# A nanobody against a bacterial BrnT family toxin

Target, a BrnT family toxin: MARARFEWDSKKDEGNPEKHGVSFARAQFAFADPHRVIAEDIQHSSDERRHYCFGWVDGGILTVRFTFRNDVIRIFGAGYWRKGRRIYERENKIHRRASRRPQGYS

Starting nanobody, numbered sequentially along the chain: QVQLVESGGGLVQPGGSLRLSCAASGFIFLLYPMTWVRQAPGKGPEWIATINLFGITYYDDSTKGRFTISRDNAKNTLYLQMTSLKPEDTALYYCAKPKGGNGGGPGFEDLYRGPGTQVTVSS

This is the structural model for those sequences.
């Protein structure tokens, strides 16, 4: 109730580390990055709303693909993709000088 | 459109308690860290507490141990339980959500805030 819940397809997760260098269990920590960027994929949200979270995980900027249903975050993809890195860097460049908050709470 | 509506303020004697609520709408509440900020007349805004999406809480030292931040993601509601209230806690209390793509810090210009709820601690 006070904590966001995550879920994913375990079979997709089992293959993700080999393909993309990250498990979905690790990918959830992109959401804890205080500089994360969350965006909706309007192009692919016709029947289920799809989103991206771009956040720092394990030494890189991770792109996490997720849906939101029934108060649960469902991760269906994660990888260290250059387009997501560029979006993260662009958005944080725009907002960098305005930040004065304590770190570690996002 | 982001909406935050605080309630639960009022007049209370020193040593008393109040529970503030913040009803949130227009965004996916559970994805965001949420914050309480207060501002006394003639003073700058003061950060009080934050709760993140994992339920981890952070407090300013001046209210630590007396104030408890919590959230109910099913009700889209943020709470602040205040106890052992002192006259110096008198202020307008706001709940706050980060702006933008949800990166960046909590400069007060970088927050959506509600209209606030007044807390007055006086004999």
């Amino acid at each position: 109730m006070a904590r966001a819940r995550f879920e994913w397809d375990s079979k997709k997760d089992e293959g993700n580390p080999e393909k993309h260098g990250v498990s979905f269990a690790r990918a959830q920590f992109a959401f804890a990055d205080p500089h994360r960027v969350i965006a909706e994929d309007i192009q692919h949200s016709s029947d289920e709303r799809r989103h991206y979270c771009f956040g720092w995980v394990d030494g890189g900027i991770l792109t996490v693909r997720f849906t939101f249903r029934n108060d649960v975050i469902r991760i269906f993809g994660a990888g260290y993709w250059r387009k997501g890195r560029r979006i993260y860097e662009r958005e944080n460049k725009i907002h960098r000088r305005a930040s004065r908050r304590p770190q570690g709470y996002s | 459109q982001v909406q935050l509506v605080e309630s639960g303020g009022g007049l209370v004697q020193p040593g008393g308690s109040l529970r503030l609520s913040c009803a949130a709408s227009g965004f996916i509440f559970l994805l965001y860290p949420m914050t309480w900020v207060r501002q006394a007349p003639g003073k700058g805004p003061e950060w009080i507490a934050t709760i993140n999406l994992f339920g981890i809480t952070y407090y300013d030292d001046s209210t630590k141990g007396r104030f408890t931040i919590s959230r109910d993601n099913a009700k889209n509601t943020l709470y602040l339980q205040m106890t052992s209230l002192k006259p110096e806690d008198t202020a307008l209390y706001y709940c706050a959500k980060p702006k933008g793509g949800n990166g960046g810090g909590p400069g007060f210009e970088d927050l959506y805030r509600g209209p606030g709820t007044q807390v007055t601690v006086s004999s």

Every structure and effect described here came from computational prediction, not from measurement.

## CDR3 and the target segment around Pro34

The first step, Asn102Gly/Gly103Tyr in CDR3, strengthened predicted binding. Asn102 had only grazed the target, whereas Gly102 took over the backbone hydrogen bond to target Arg36 previously made by Gly103. Tyr103 lay against target Pro34 and Arg36 and hydrogen-bonded to the target backbone at Phe31 and Pro34. Either the flexible glycine or the added ring could have helped. This variant became the template, the best design so far and the basis for the next substitution.

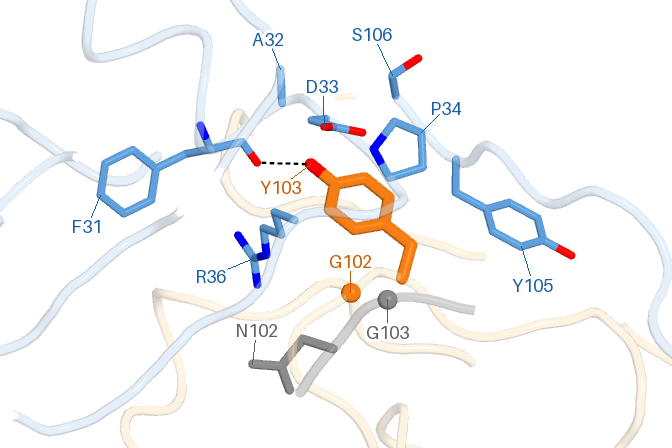
Asn102Gly/Gly103Tyr, with old side chains in gray, new ones in orange and target residues, including Phe31, Pro34 and Arg36, in blue. These views use one predicted model apiece and draw its polar contacts as dashes; the description keeps to bonds found in a majority of the models.

Gly100Phe, also in CDR3, ranked higher and was carried forward. The glycine had made no steady contact, but the phenyl ring packed against target Val37 and the helical residues Glu91, Asn92 and His95. The pose shifted, and several CDR3 backbone hydrogen bonds were lost while Gly102 gained one to target Pro34. Burying the ring on a previously unused surface probably outweighed those losses.

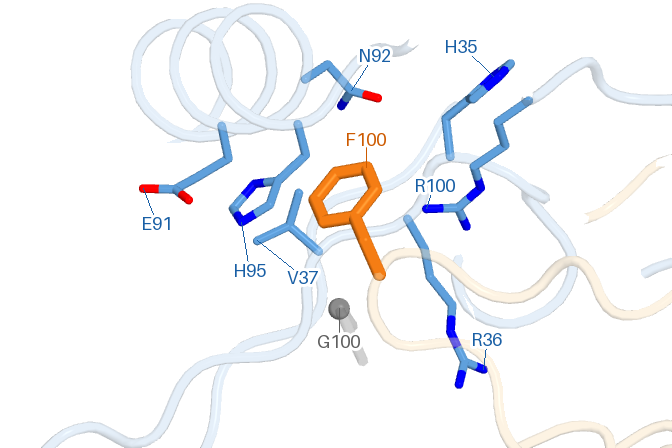
Gly100Phe beside target Val37, Glu91, Asn92 and His95.

## CDR2, CDR3 and the target's C-terminal tail

The CDR2 substitution Asn52His was predicted to destabilize the complex greatly and was dropped. Asn52 had rested against target Ser106 and hydrogen-bonded to its backbone. The variant could not be placed on the target with confidence, so its contacts were unknown. A bulkier ring may have been unable to reproduce the fit of the small amide.

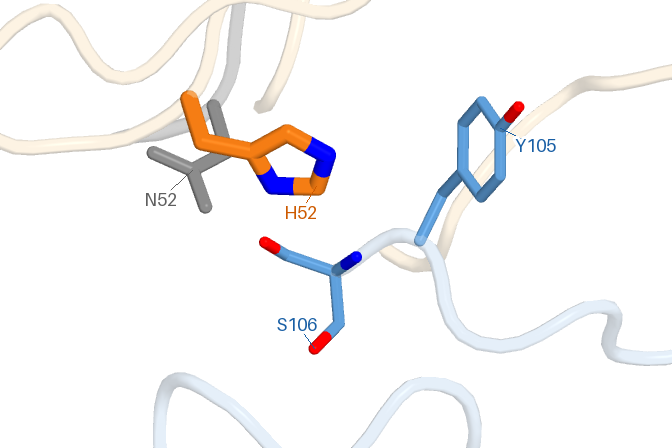
Asn52His, overlaid on the template's pose, with target Tyr105 and Ser106.

With Gly107Ser in CDR3, predicted binding was much weaker, and the template stood. Gly107 had brushed target Arg100. The serine found no lasting partner, and binder Tyr103 lost its contact with target Tyr105. These small changes hardly explained so large an effect, but the loop may have needed a backbone conformation that glycine adopts most easily.

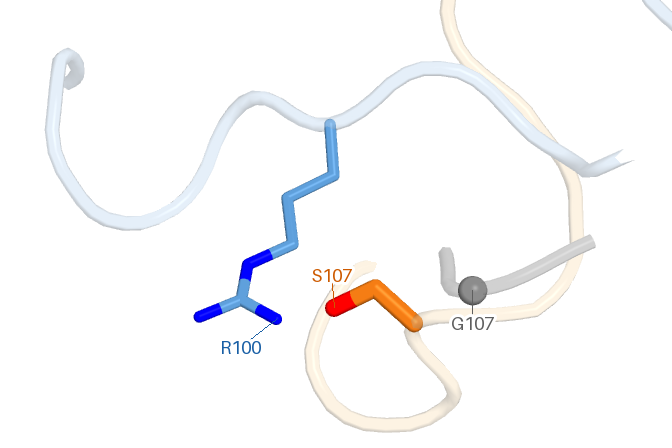
Gly107Ser near target Arg100.

## CDR1 on the target's strands, and the CDR3 loop

Leu30Trp/Gly107Ser ranked far below the template. In CDR1, Leu30 had nestled among target Phe68, Asp71 and Ile73, and the variant gave no reliable pose for comparison. Tryptophan might have crowded that site, but Gly107Ser had been very damaging alone, so the result said little about position 30.

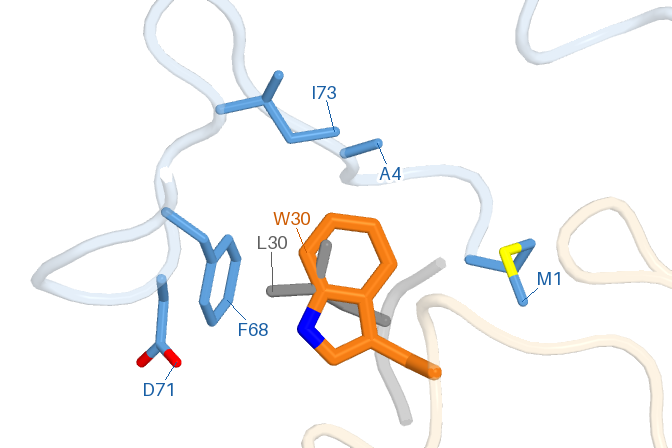
Leu30Trp with target Phe68, Asp71 and Ile73.

The CDR3 variant Gly102Glu/Gly107Met was expected to be a much weaker binder and was set aside. Gly102 had shared a backbone hydrogen bond with target Pro34, while Gly107 lay at the edge of target Arg100. The new pose was uncertain. Two long side chains may have obstructed the loop's close approach or restricted its shape, though their effects could not be separated.

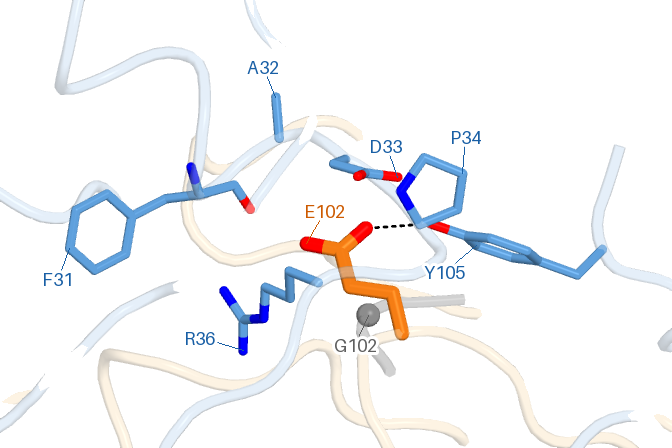
Gly102Glu with target Asp33, Pro34 and Arg36.

Leu31Asn in CDR1 sharply weakened predicted binding and was not kept. The leucine had occupied a hydrophobic patch formed by target Phe31, Phe66 and Ile73, with a backbone hydrogen bond to target Arg36. No dependable pose emerged for the variant. Asparagine is close to leucine in size but polar, which suggested that this patch required a nonpolar partner.

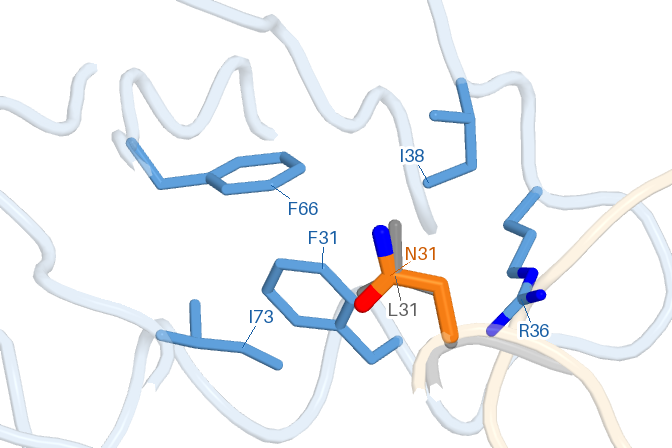
Leu31Asn, overlaid on the template's pose, with target Phe31, Arg36, Phe66 and Ile73.

Ile28Arg/Tyr103Trp was predicted to stabilize the complex and became the template. In CDR1, Arg28 kept the isoleucine's contact with target Phe68, and binder Leu31 now reached that ring too. Arginine can pack through its aliphatic stem while leaving its charged tip exposed. In CDR3, Tyr103 had touched target Pro34 and the tail residues Arg101, Pro102, Gln103 and Tyr105, but Trp103 retained only Pro34. The contacts did not clearly explain the gain, and neither substitution could be credited alone.

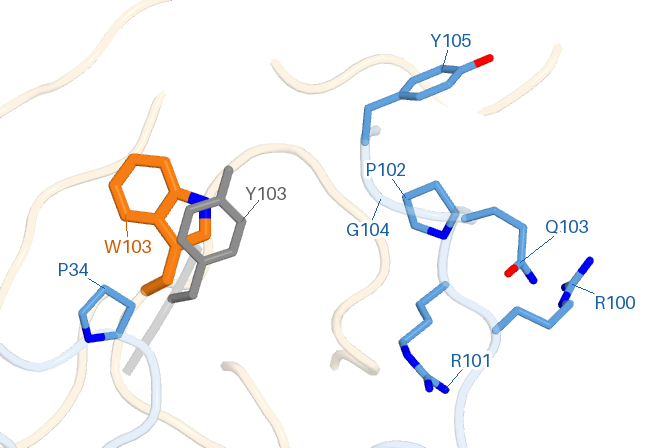
Tyr103Trp with target Pro34 and the target segment from Arg100 to Tyr105.

## CDR2 and the flanks of CDR3

Predicted binding fell steeply with Phe54Glu/Glu109Trp, which was discarded. Phe54 in CDR2 had been seated against target Arg3, Phe6, Phe31 and Ala32, while Glu109 in CDR3 had no consistent target contact. The variant's position on the target was unresolved. Placing a carboxylate on a largely nonpolar surface was a plausible cause, although the tryptophan could also have disturbed CDR3.

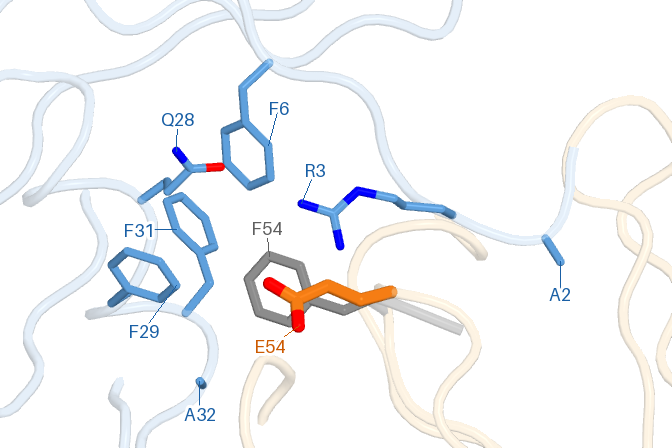
Phe54Glu, overlaid on the template's pose, with target Arg3, Phe6, Phe31 and Ala32.

Asn52Leu/Phe108Leu ranked much lower and left the template unchanged. By this stage Asn52 in CDR2 no longer touched the target steadily, and Phe108 in CDR3 only skimmed target Ser99 and Arg100. With no trustworthy pose for the variant, the contacts offered no explanation. One or both residues may have supported the nanobody's own loop structure.

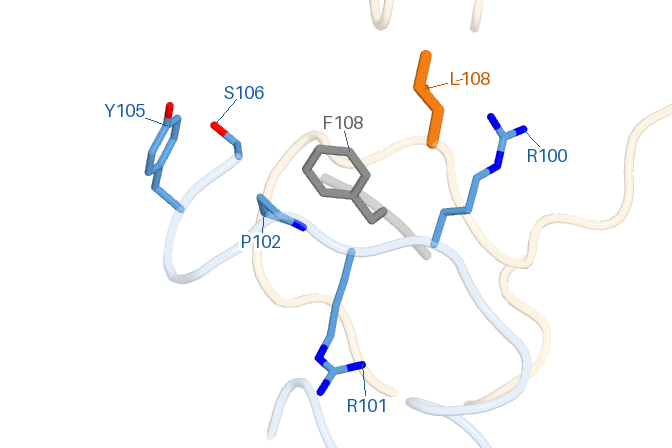
Phe108Leu, overlaid on the template's pose, with target Arg100, Arg101, Pro102 and Tyr105.

The next step, Trp103Gly/Asp110Phe in CDR3, gave weaker predicted binding and was not adopted. Position 103 exchanged side-chain packing against target Pro34 for a backbone hydrogen bond to it. Phe110 settled against target His95, Ala98 and Ser99, which the aspartate had scarcely reached. New aromatic contacts thus did not guarantee a gain, though this step did not show which substitution carried the cost.

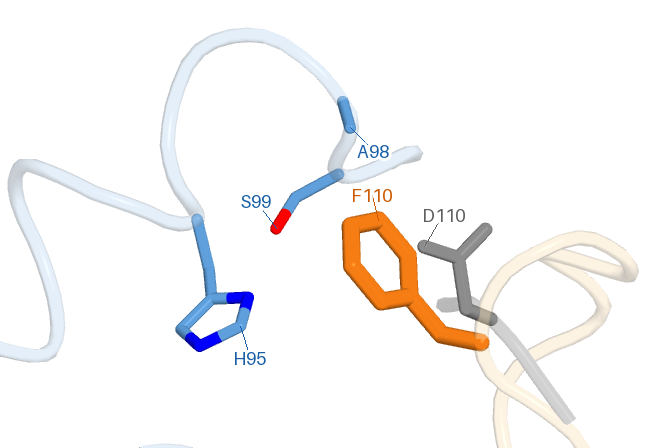
Asp110Phe beside target His95, Ala98 and Ser99.

Phe54Asn/Gly101Trp was predicted to destabilize the complex severely, so the template was retained. The pair removed the CDR2 ring from the surface around target Phe6 and added bulk where CDR3 passed lightly over target Pro34, His35 and Arg36. The variant could not be positioned reliably. As with glutamate, the result was consistent with a need for a nonpolar residue at binder position 54, but neither replacement had been made alone.

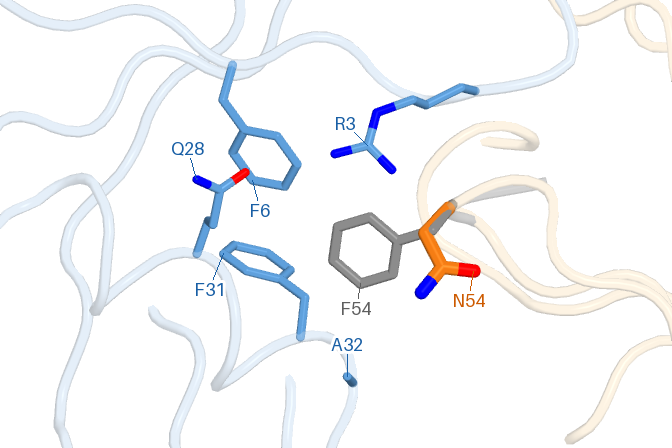
Phe54Asn, overlaid on the template's pose, with target Phe6, Gln28, Phe31 and Ala32.

## CDR1 and CDR3 beside target Pro34 and Arg36

Pro33Ala in CDR1 ranked lower, and the template stayed as it was. The proline had made only glancing contact with target Arg36. Alanine made no steady contact, and nearby binder Leu31 lost its packing against target Phe66. In this template, the rigid proline may have helped to position CDR1.

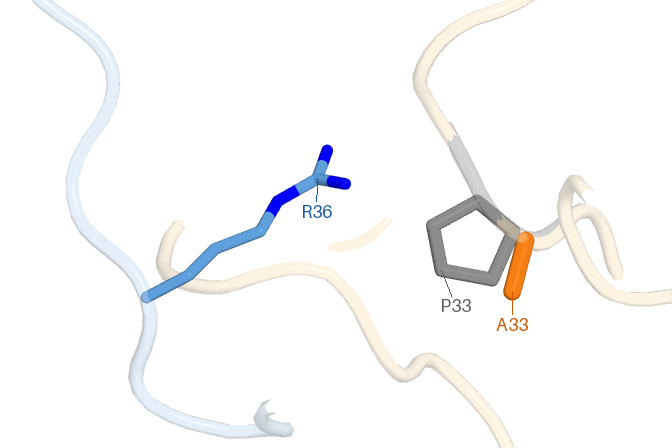
Pro33Ala near target Arg36.

The combination Pro33Ala/Trp103Gly was expected to be a stronger binder and became the template. Ala33 again had no steady partner, and Gly103 traded the tryptophan's packing against target Pro34 for light contact with target Phe31 through Pro34 and Arg36. Binder Leu53 and Phe54 gained contacts with target Ala32 and Phe29, respectively, and the Gly101 backbone bonded to target Arg36. Meanwhile, binder Leu30 lost target Phe68, and Gly102 lost its hydrogen bond to target Pro34.

Because Pro33Ala alone had ranked lower, removing the tryptophan was favorable in the presence of Ala33, perhaps because it let the loops settle differently. Both substitutions had appeared in lower-ranked variants, so neither could be judged apart from its context.

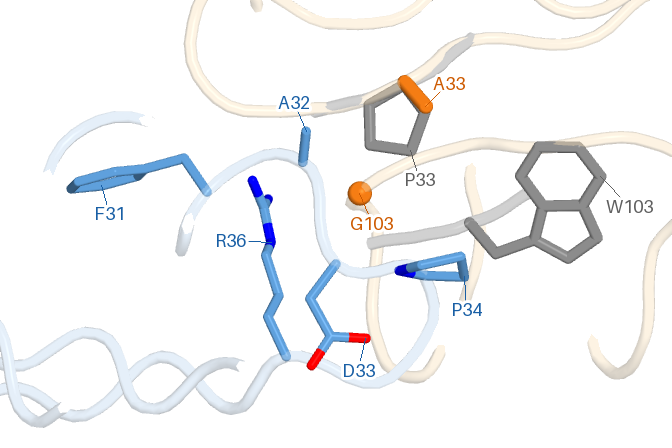
Pro33Ala/Trp103Gly, with the earlier binder overlaid on the new pose, beside target Phe31, Ala32, Pro34 and Arg36.

Gly102Leu/Leu111Gly in CDR3 made predicted binding much weaker and was rejected. The Gly102 backbone had hydrogen-bonded to target Arg36, whereas Leu111 had no regular contact with the target. No convincing pose was obtained. A side chain at 102 may have hindered the backbone's approach, or the loss of Leu111 may have loosened the nanobody's own packing.

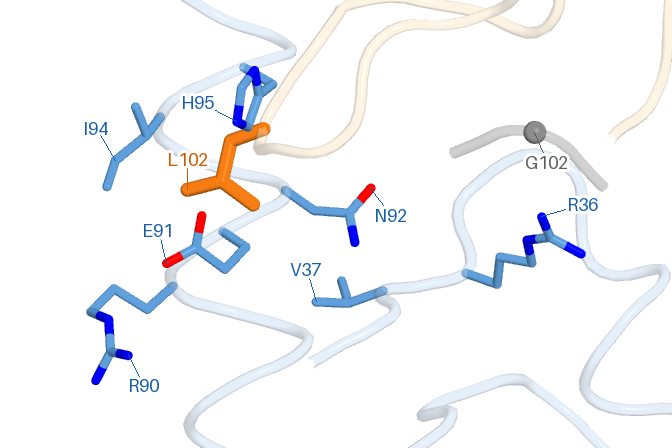
Gly102Leu, overlaid on the template's pose, with target Arg36, Val37, Glu91 and His95.

Gly103Arg ranked far lower and was not carried forward. Where glycine had touched only lightly, arginine packed against target Pro34 and His35 and hydrogen-bonded to the histidine. However, the pose shifted, separating binder Leu53 from target Ala32 and binder Phe54 from target Gln28 and Phe29. The local gain in CDR3 apparently came at the expense of CDR2's seat on the target helix.

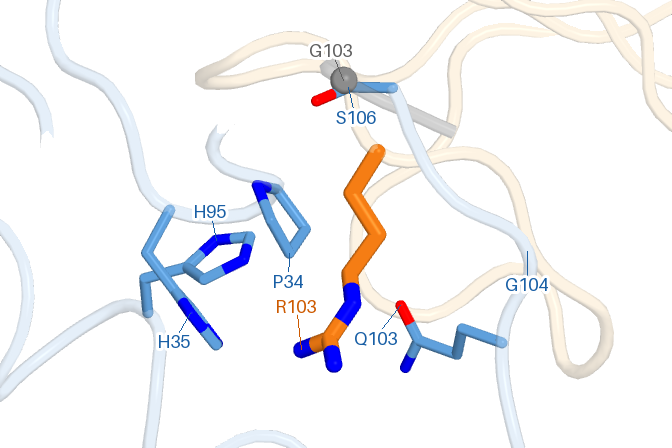
Gly103Arg, with the earlier binder overlaid on the new pose, beside target Pro34 and His35.

For Gly104Trp in CDR3, the predicted complex was far less stable, and the template was kept. Like the glycine, the tryptophan merely brushed target Pro34. Binder Gly101 and Gly102 lost their backbone hydrogen bonds to target Arg36, while Gly102 and Gly103 bonded to target Pro34 instead. Binder Leu31 also parted from target Phe66. The large ring seemed to rearrange the loop without adding useful packing.

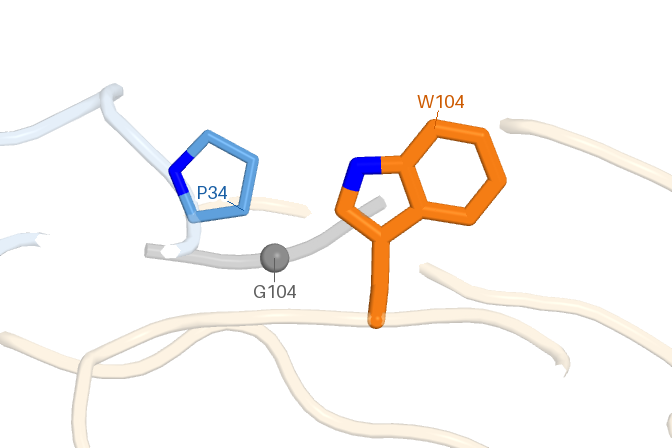
Gly104Trp near target Pro34.

## The whole interface

The best design overall was the template produced by Pro33Ala/Trp103Gly. It ranked far above the starting nanobody and had a confidently predicted interface. With position 103 back to glycine, its net substitutions were Ile28Arg/Pro33Ala/Gly100Phe/Asn102Gly.

Final nanobody: QVQLVESGGGLVQPGGSLRLSCAASGFRFLLYAMTWVRQAPGKGPEWIATINLFGITYYDDSTKGRFTISRDNAKNTLYLQMTSLKPEDTALYYCAKPKFGGGGGPGFEDLYRGPGTQVTVSS

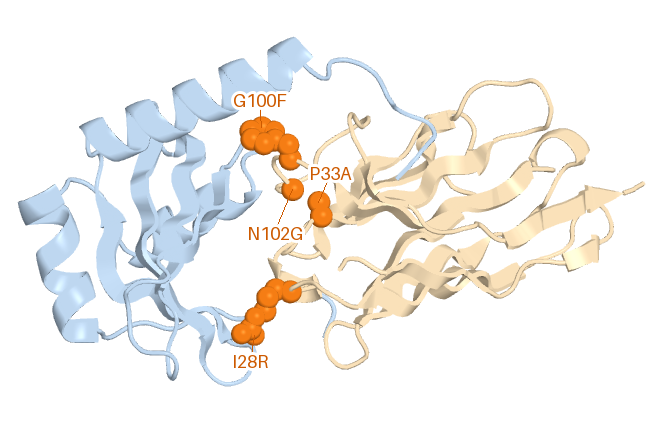
The final complex, with the target in pale blue, the binder in pale orange and side chains that differ from the start as orange spheres.

The predictions favored nonpolar anchors from all three binder loops. In CDR1, Leu31 covered target Phe31, Phe66, Phe68 and Ile73, supported by Leu30 and by Arg28, which packed against target Phe68 and formed a salt bridge with target Asp71. In CDR2, Leu53 and Phe54 covered target Ala4, Phe6 and the helical face from Gln28 to Ala32. In CDR3, aromatic Phe100, the only substitution to improve a template by itself, joined target Val37 to the helix bearing Glu91, Asn92 and His95. Framework Arg71 and Asn73 added contacts at the target's N-terminus.

Beside target Pro34 and Arg36, the predictions favored a slim CDR3, with glycines at binder positions 101 to 104 and backbone hydrogen bonds from Gly101 and Gly102 to Arg36. Position 103 accepted aromatic rings in earlier templates, and Ala33 was favored only together with Gly103. The clearest changes to avoid in the binder were a polar replacement for Leu31, histidine at 52, arginine at 103, bulk at 104 and loss of Gly107. Polar replacements for Phe54 and large side chains at 101 or 102 were also disfavored, although that evidence came only from paired substitutions.